Side-chain replacements in a nanobody against allophanate hydrolase

The target is allophanate hydrolase from Actinomycetes, possibly a single domain of it: MRNGVQITSQGDAAVRVRFTGGGTEERWQDVRRLVSRLEELRLPAISGVAATYDSALVEFDSLSVRLEDLESLLRYALARDTRTAATADREPRRFRVPVRYGGEPGPDLGMVADHFGETEEDLIALHSARWYLVRCFGAPAASPMMDGLRDGVSVPRRGDPRVRVPEGSVAVAGVQSLIYSVPAPAGWRLIGRTPAVLVSTRHDEVCAYRPGDLLSYFPIGDGDWASYEGLTMEDFRV

The starting binder is a nanobody of 113 residues: QVQLVESGGGLVQPGRSLRLSCAASGYVSGIGFMAWYRQAPGKQRELVASISRSGSTYYADSVKGRFTISRDNGKNTVYLQMNSLKPEDTAVYYCNVPHLEYWGQGTQVTVSS

Predicted complex (target, then binder):
Amino acid sequence: MRNGVQITSQGDAAVRVRFTGGGTEERWQDVRRLVSRLEELRLPAISGVAATYDSALVEFDSLSVRLEDLESLLRYALARDTRTAATADREPRRFRVPVRYGGEPGPDLGMVADHFGETEEDLIALHSARWYLVRCFGAPAASPMMDGLRDGVSVPRRGDPRVRVPEGSVAVAGVQSLIYSVPAPAGWRLIGRTPAVLVSTRHDEVCAYRPGDLLSYFPIGDGDWASYEGLTMEDFRV
Amino acid sequence: QVQLVESGGGLVQPGRSLRLSCAASGYVSGIGFMAWYRQAPGKQRELVASISRSGSTYYADSVKGRFTISRDNGKNTVYLQMNSLKPEDTAVYYCNVPHLEYWGQGTQVTVSS
């Protein structure tokens, strides 16, 4: 069942594990299983794991572990598909995030509403009424890329990406939603912005959410913005 | 599920103090961000004060220096200490957990000589 696996070195201190077999959902589940298994093993030589939809980048201490030994460990982890590993995953966390929709924070709201055949108010209701599944983190810095926007209507990306959008910009493309956790270039359509802090160095846990967690949104007005500034995702946990 | 119960309102003279309480129940992950709002007759509901899970606070300009928000996480309760009350503070005060769309029933505060 795991025939479509490629393990390649990425410089001196990382390898990439890419899943090419099966469909998109199956590959994503394979990535999640690998990440979960590596977390269970808690190997000192592994310094980080960064997952996408279909791959994981595994960073390691090359002074402690040879590349060949790491590859063997990864193949062992991939071969072990135990019921215990699957049942050891933590319960999904749920967060509801404040969003100022439209205006300067959401300059593309009208375009997206037109694309859906909705008013802006109805698009806000649609976008904010749903739970979004965090699939992976986009660059830079743990921006959650999430499925859950309306099926059957694909939002086109910009042909001319913005050079830089503010931290907390809420965006949509395809059937996905994203929050830019830090300032970034952006080709996605901006529909709002959150004052919530997604990634914080002030806490033990830099990022409170991870792939498999659920996010939802709630609209706020301009008058409420200041009361939310500086609050972290833990403050919005359900 | 989640229930919010306000208490501590009443009729007081200008310059006096009141302490409002908001007790929360049914909150699985513990109390996160909570806020006090108020609504005077004929006016829109306005934010008064808020407090984060870690205790960081925000105050509207109209109450800054007179009101103090605090929390007791062991009791899942948020307090609003209202000092130096003015007739303009007369309103129904509501506690709210904004990300859960839950509001209490409100408690009346009347400041009148």

The site lies mostly along the target's C-terminal stretch, from Phe218 to Val238, together with Arg96 on a strand. It mixes aromatic and aliphatic side chains with charged ones, and all three of the nanobody's binding loops, CDR1, CDR2 and CDR3, reach it. Residues are numbered sequentially along each chain, without an antibody scheme.

All structures and changes in binding here come from computation, not experiment. Each candidate is built on the best design so far, called the reference, and compared with it.

His99→Tyr, in the binder's CDR3, is predicted to weaken binding sharply. The histidine rests against the target's Arg96, Phe218 and Phe236, and hydrogen bonds to the backbone of Arg237. With tyrosine, the nanobody has no reliable placement. The larger ring probably cannot fit while keeping that bond.

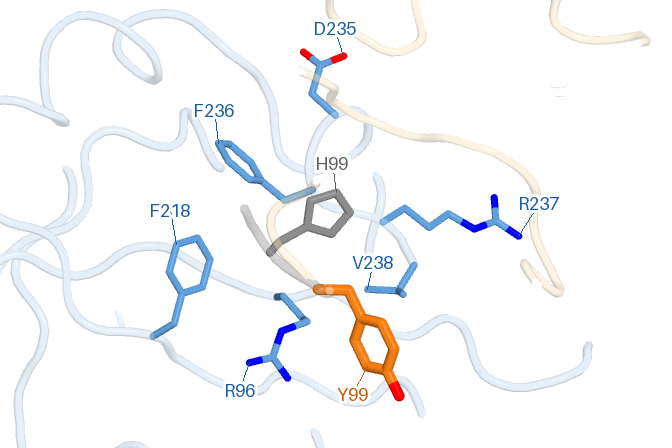
His99→Tyr, with the old side chain in gray, the new one in orange, and target residues including Arg96, Phe218, Phe236 and Arg237 in blue. These views use one predicted model apiece and draw its polar contacts as dashes; some don't hold up in repeat predictions, and the text doesn't count them.

The Glu101→Gln variant looks, in the model, like neither a better nor a worse binder than the reference. Neutralizing this CDR3 residue removes a salt bridge to the target's Arg96 and leaves no lasting contact, which suggests the bridge contributes little overall. The reference stays.

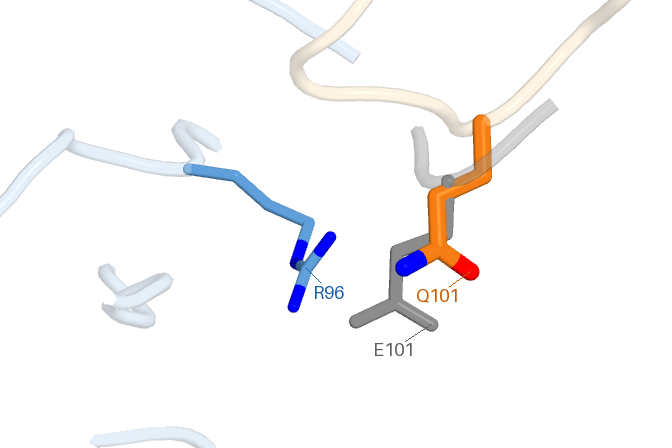
Glu101→Gln beside the target's Arg96.

Against the target, Pro98→Val makes for a much worse predicted binder. This CDR3 proline lies against the target's Phe218 and Tyr228, whereas the valine variant finds no convincing pose. Valine is also nonpolar, so the shape of the proline ring, or its restraint on the loop, may be what matters.

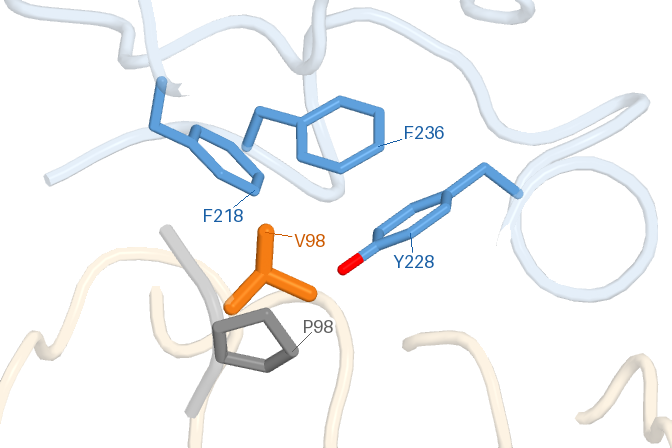
Pro98→Val, laid onto the reference pose, with the target's Phe218, Tyr228 and Phe236.

Following Leu100→Ala, the complex is expected to be far less stable. The leucine, also in CDR3, meets the target's terminal Val238. A methyl group is probably too short to keep that hydrophobic contact, and the binder's position becomes uncertain.

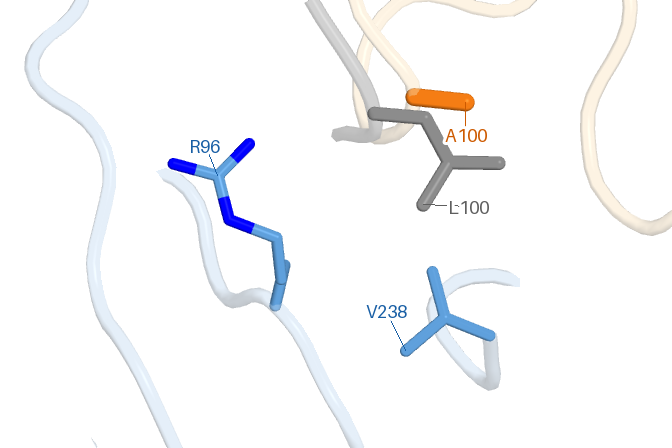
Leu100→Ala with the target's Arg96 and Val238.

In CDR1, Phe33→Asp greatly weakens computed binding. The phenylalanine nestles against the target's Tyr228, Leu231 and Asp235, and its backbone hydrogen bonds to that of Asp235. No dependable complex emerges with aspartate, which gives up the ring and would bring a negative charge close to another.

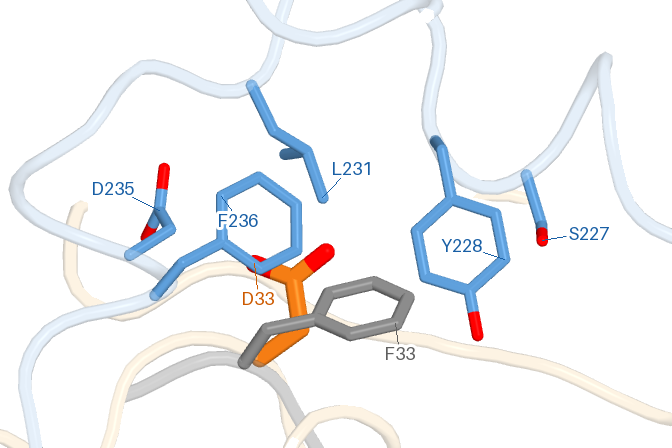
Phe33→Asp, superimposed on the reference pose, near the target's Tyr228, Leu231 and Asp235.

The Ser52→His + Tyr58→Trp variant is modelled as a far worse binder than the reference. In CDR2, Ser52 only grazes the target's Leu231 and Asp235, while Tyr58 covers its Ala226 and Ser227. Both replacements add bulk, so crowding could explain why the variant cannot be placed reliably, but neither can be blamed alone.

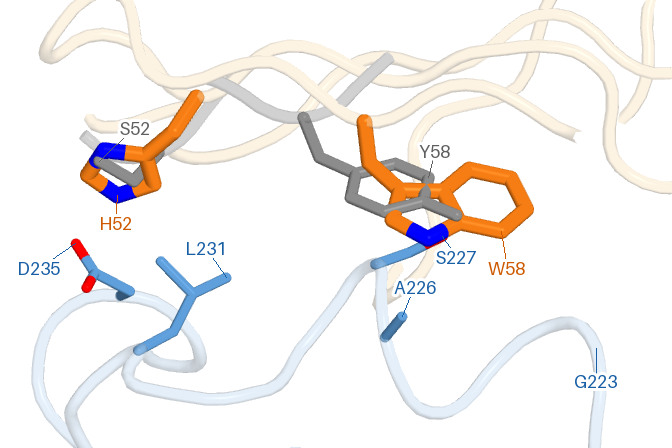
Ser52→His + Tyr58→Trp with the target's Ala226, Ser227, Leu231 and Asp235.

Phe33→Lys makes for a much poorer binder in the prediction. Lysine might seem a partner for the target's Asp235, yet no clear pose results. With both charges faring badly here, the likelier need is a ring against the target's Tyr228 and Leu231.

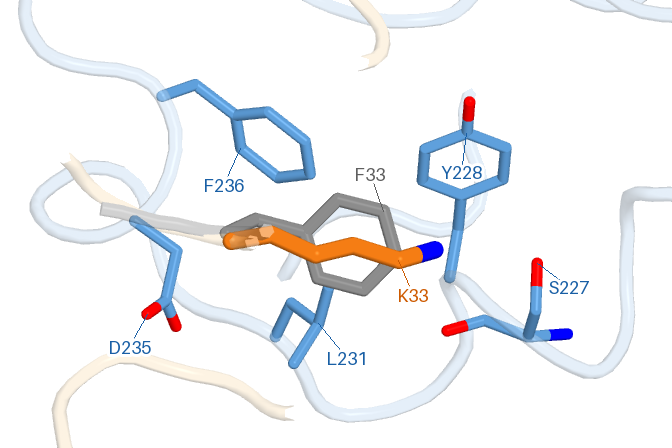
Phe33→Lys, laid onto the reference pose, among the target's Tyr228, Leu231 and Asp235.

After Phe33→Met + Tyr58→Leu, the modelled complex is far less stable. The aromatic rings that cover the target around Ala226 to Leu231 give way to flexible nonpolar chains, and the binding geometry becomes unclear. Hydrophobicity alone appears insufficient at one or both positions.

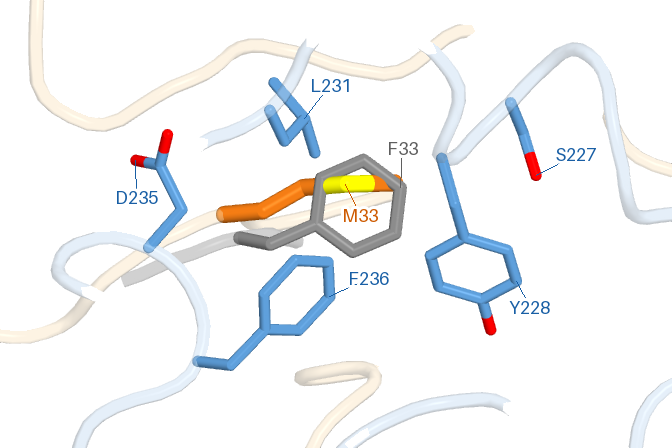
Phe33→Met with the target's Tyr228, Leu231 and Asp235.

The CDR2 pair Ser50→Arg + Tyr58→Asp is predicted to weaken binding severely. Ser50 only brushes the target's Ser227, and arginine may not fit there, while aspartate removes the ring lying on the target's Ala226 and Ser227. Either could account for the lack of a trustworthy pose.

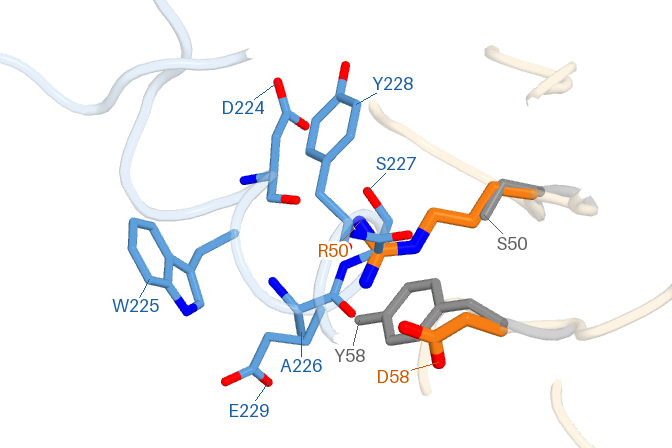
Ser50→Arg + Tyr58→Asp, overlaid on the reference pose, beside the target's Asp224 to Glu229.

The Ser29→Glu variant looks about level with the reference in predicted binding. This CDR1 serine hardly reaches the target's Val238, whereas glutamate forms a salt bridge with its Arg237. The attraction may merely repay the cost of drawing charges out of water. The starting design remains the reference.

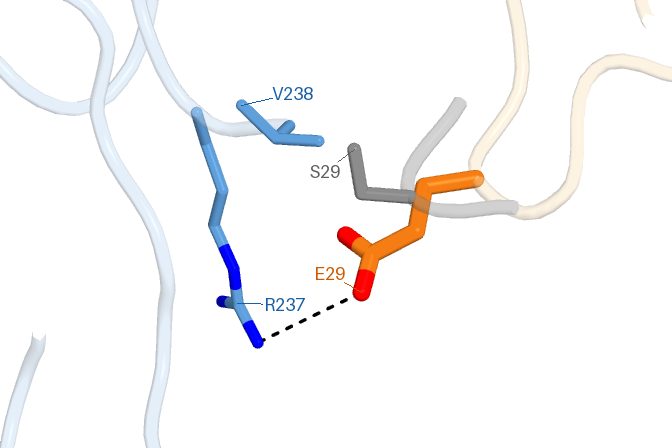
Ser29→Glu with the target's Arg237 and Val238.

Against the target, Glu101→Gly makes for a better predicted binder, and it becomes the reference. The contacts do not explain this: the salt bridge to the target's Arg96 disappears, glycine makes no lasting contact, and the binder's Phe33 stops packing against Asp235. Since glutamine also removes the charge and gains nothing, glycine's small size or backbone freedom may help CDR3 settle.

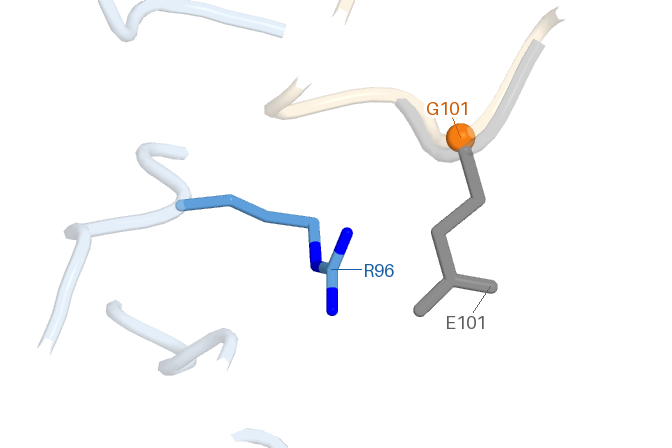
Glu101→Gly beside the target's Arg96.

Following Phe33→His + Tyr58→Asn, the complex is computed to be less stable. Histidine keeps contact with the target's Tyr228 and Leu231, and the position gains hydrogen bonds to Asp235 and the Ser227 backbone. The binder's Tyr27 also engages the target's Arg237 and Val238. Asparagine, however, touches Ser227 without covering Ala226. Lost aromatic surface at either position may outweigh the added bonds.

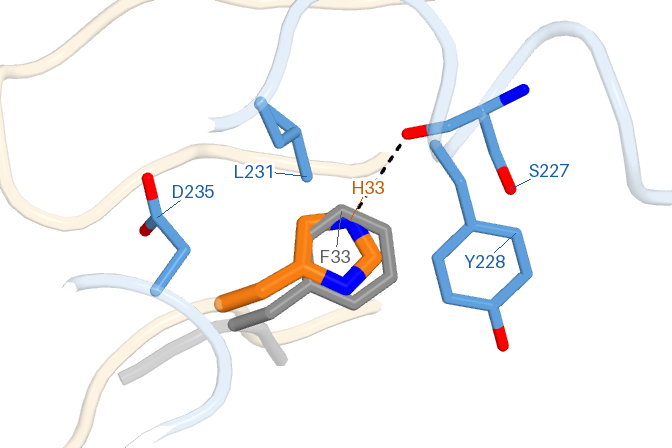
Phe33→His with the target's Ser227, Tyr228, Leu231 and Asp235.

Ser29→Tyr in CDR1 strengthens predicted binding and is carried forward alongside Gly101. Where serine has no stable contact, tyrosine hydrogen bonds to the target's Glu234 and leans on Arg237. A ring with a polar tip seems to suit this spot better than the glutamate tried earlier, though that was on a different reference.

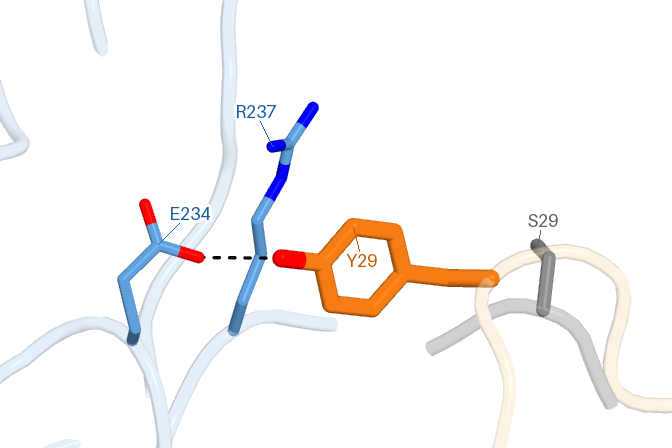
Ser29→Tyr with the target's Glu234 and Arg237.

The Tyr29→Ala + Pro98→Tyr variant looks like a far worse binder in the model, with no well-defined pose. Alanine is too short to copy the tyrosine's contacts with the target's Glu234 and Arg237, and a bulky ring replaces the proline against its Phe218 and Tyr228. The valine result makes position 98 a suspect, but this pair does not isolate it.

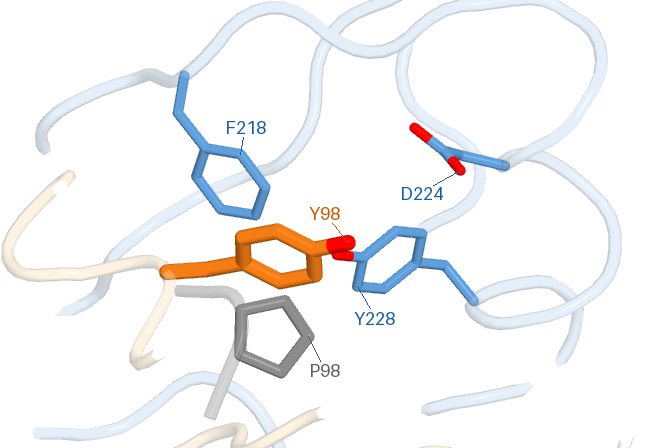
Pro98→Tyr with the target's Phe218, Asp224 and Tyr228.

His99→Arg is expected to make for a much worse binder. It would put a long, positive side chain beside the target's Arg96, and the variant cannot be positioned with confidence. Neutral tyrosine also fares badly, so histidine's size and hydrogen bonding geometry are a more complete explanation than repulsion alone.

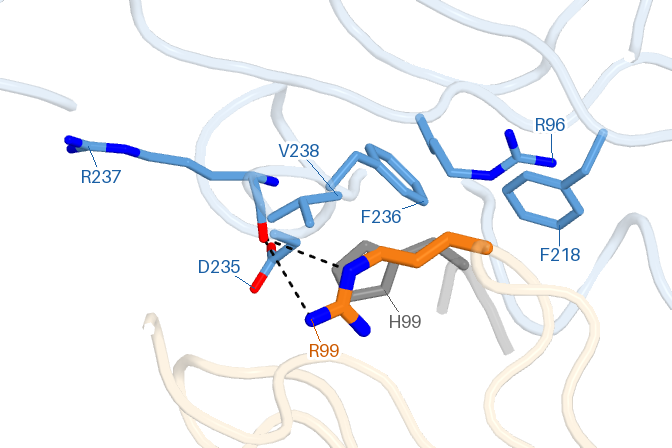
His99→Arg with the target's Arg96, Phe218, Phe236 and Arg237.

Following Gly30→Thr + Phe33→Tyr, the predicted complex is more stable, and both CDR1 replacements join the reference. Tyr33 keeps a ring against the target's Ser227, Tyr228 and Leu231 and adds a hydrogen bond to Ser227. At Asp235, it trades packing for further hydrogen bonding through its own backbone. Thr30, like the glycine, makes no persistent contact.

Elsewhere, the binder's Tyr27 and Ser52 settle against the target's Val238 and Leu231, respectively, and its His99 bonds to the Asp235 backbone. Its Tyr29 and Pro98 lose their packing against Arg237 and Tyr228. The new hydroxyl at position 33 is a tempting explanation, but threonine could also be shaping the loop, so the credit belongs to the pair.

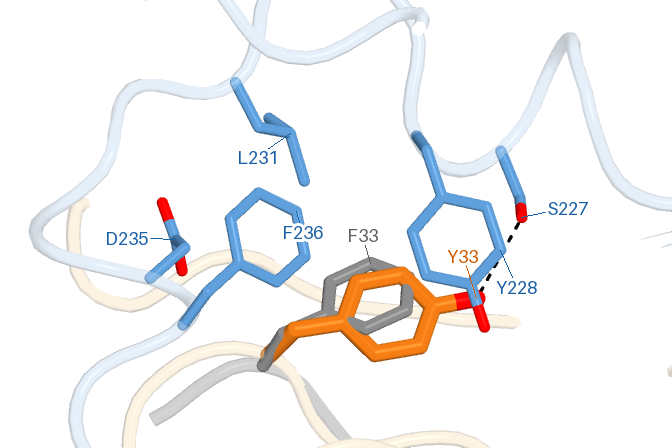
Phe33→Tyr with the target's Ser227, Tyr228, Leu231 and Asp235.

Gly32→Arg + Tyr33→Ala in CDR1 greatly weakens modelled binding. Alanine strips away the ring and its bond to the target's Ser227, while arginine adds bulk where glycine just skims the target's Glu234 and Asp235. Despite those nearby acids, no credible pose appears. The loss fits the other results at position 33, although arginine may contribute.

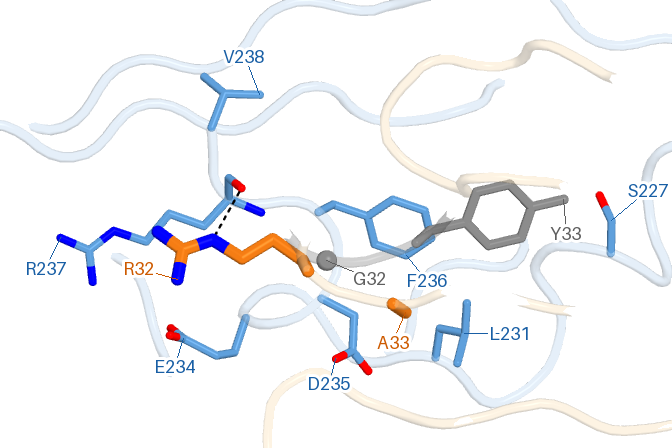
Gly32→Arg + Tyr33→Ala with the target's Ser227, Leu231, Glu234 and Asp235.

The best design overall carries Ser29→Tyr + Gly30→Thr + Phe33→Tyr + Glu101→Gly. It is predicted to bind far better than the starting nanobody, with a confidently modelled interface.

Its sequence is: QVQLVESGGGLVQPGRSLRLSCAASGYVYTIGYMAWYRQAPGKQRELVASISRSGSTYYADSVKGRFTISRDNGKNTVYLQMNSLKPEDTAVYYCNVPHLGYWGQGTQVTVSS

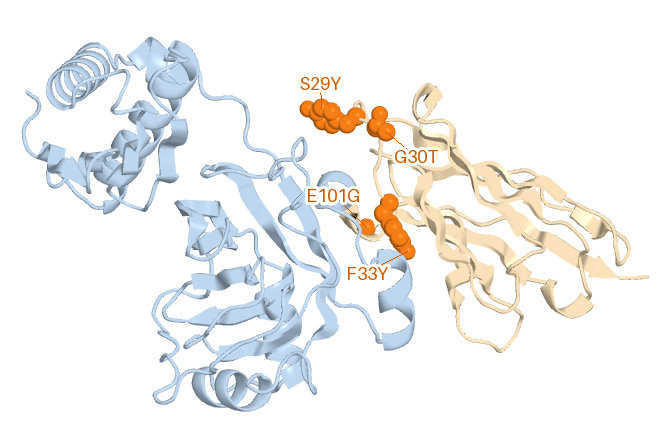
The final complex, with the target in pale blue, the binder in pale orange and the side chains that differ from the start as orange spheres.

For this target, the predictions favor aromatic side chains over the stretch from Ala226 to Leu231. On the binder, that means phenylalanine or tyrosine at position 33, best as Tyr33 paired with Thr30, and keeping Tyr58, which is only ever replaced alongside another residue. In CDR3, they favor the rigid Pro98 against the target's Phe218, the compact His99 bonding to its backbone, and the hydrophobic Leu100 against its Val238. The binder's Tyr27 and Ser52 add support, as does Arg53, which ends up in a salt bridge with the target's Glu234.

Around that core, the predictions favor glycine at binder position 101 and tyrosine at 29, although neither holds a steady contact in the final model. They argue against charged or non-aromatic residues at 33, larger ones at 99, replacing Pro98 and shortening Leu100. They also give no reason to chase salt bridges from positions 29 and 101, where a charge pair brings no predicted gain.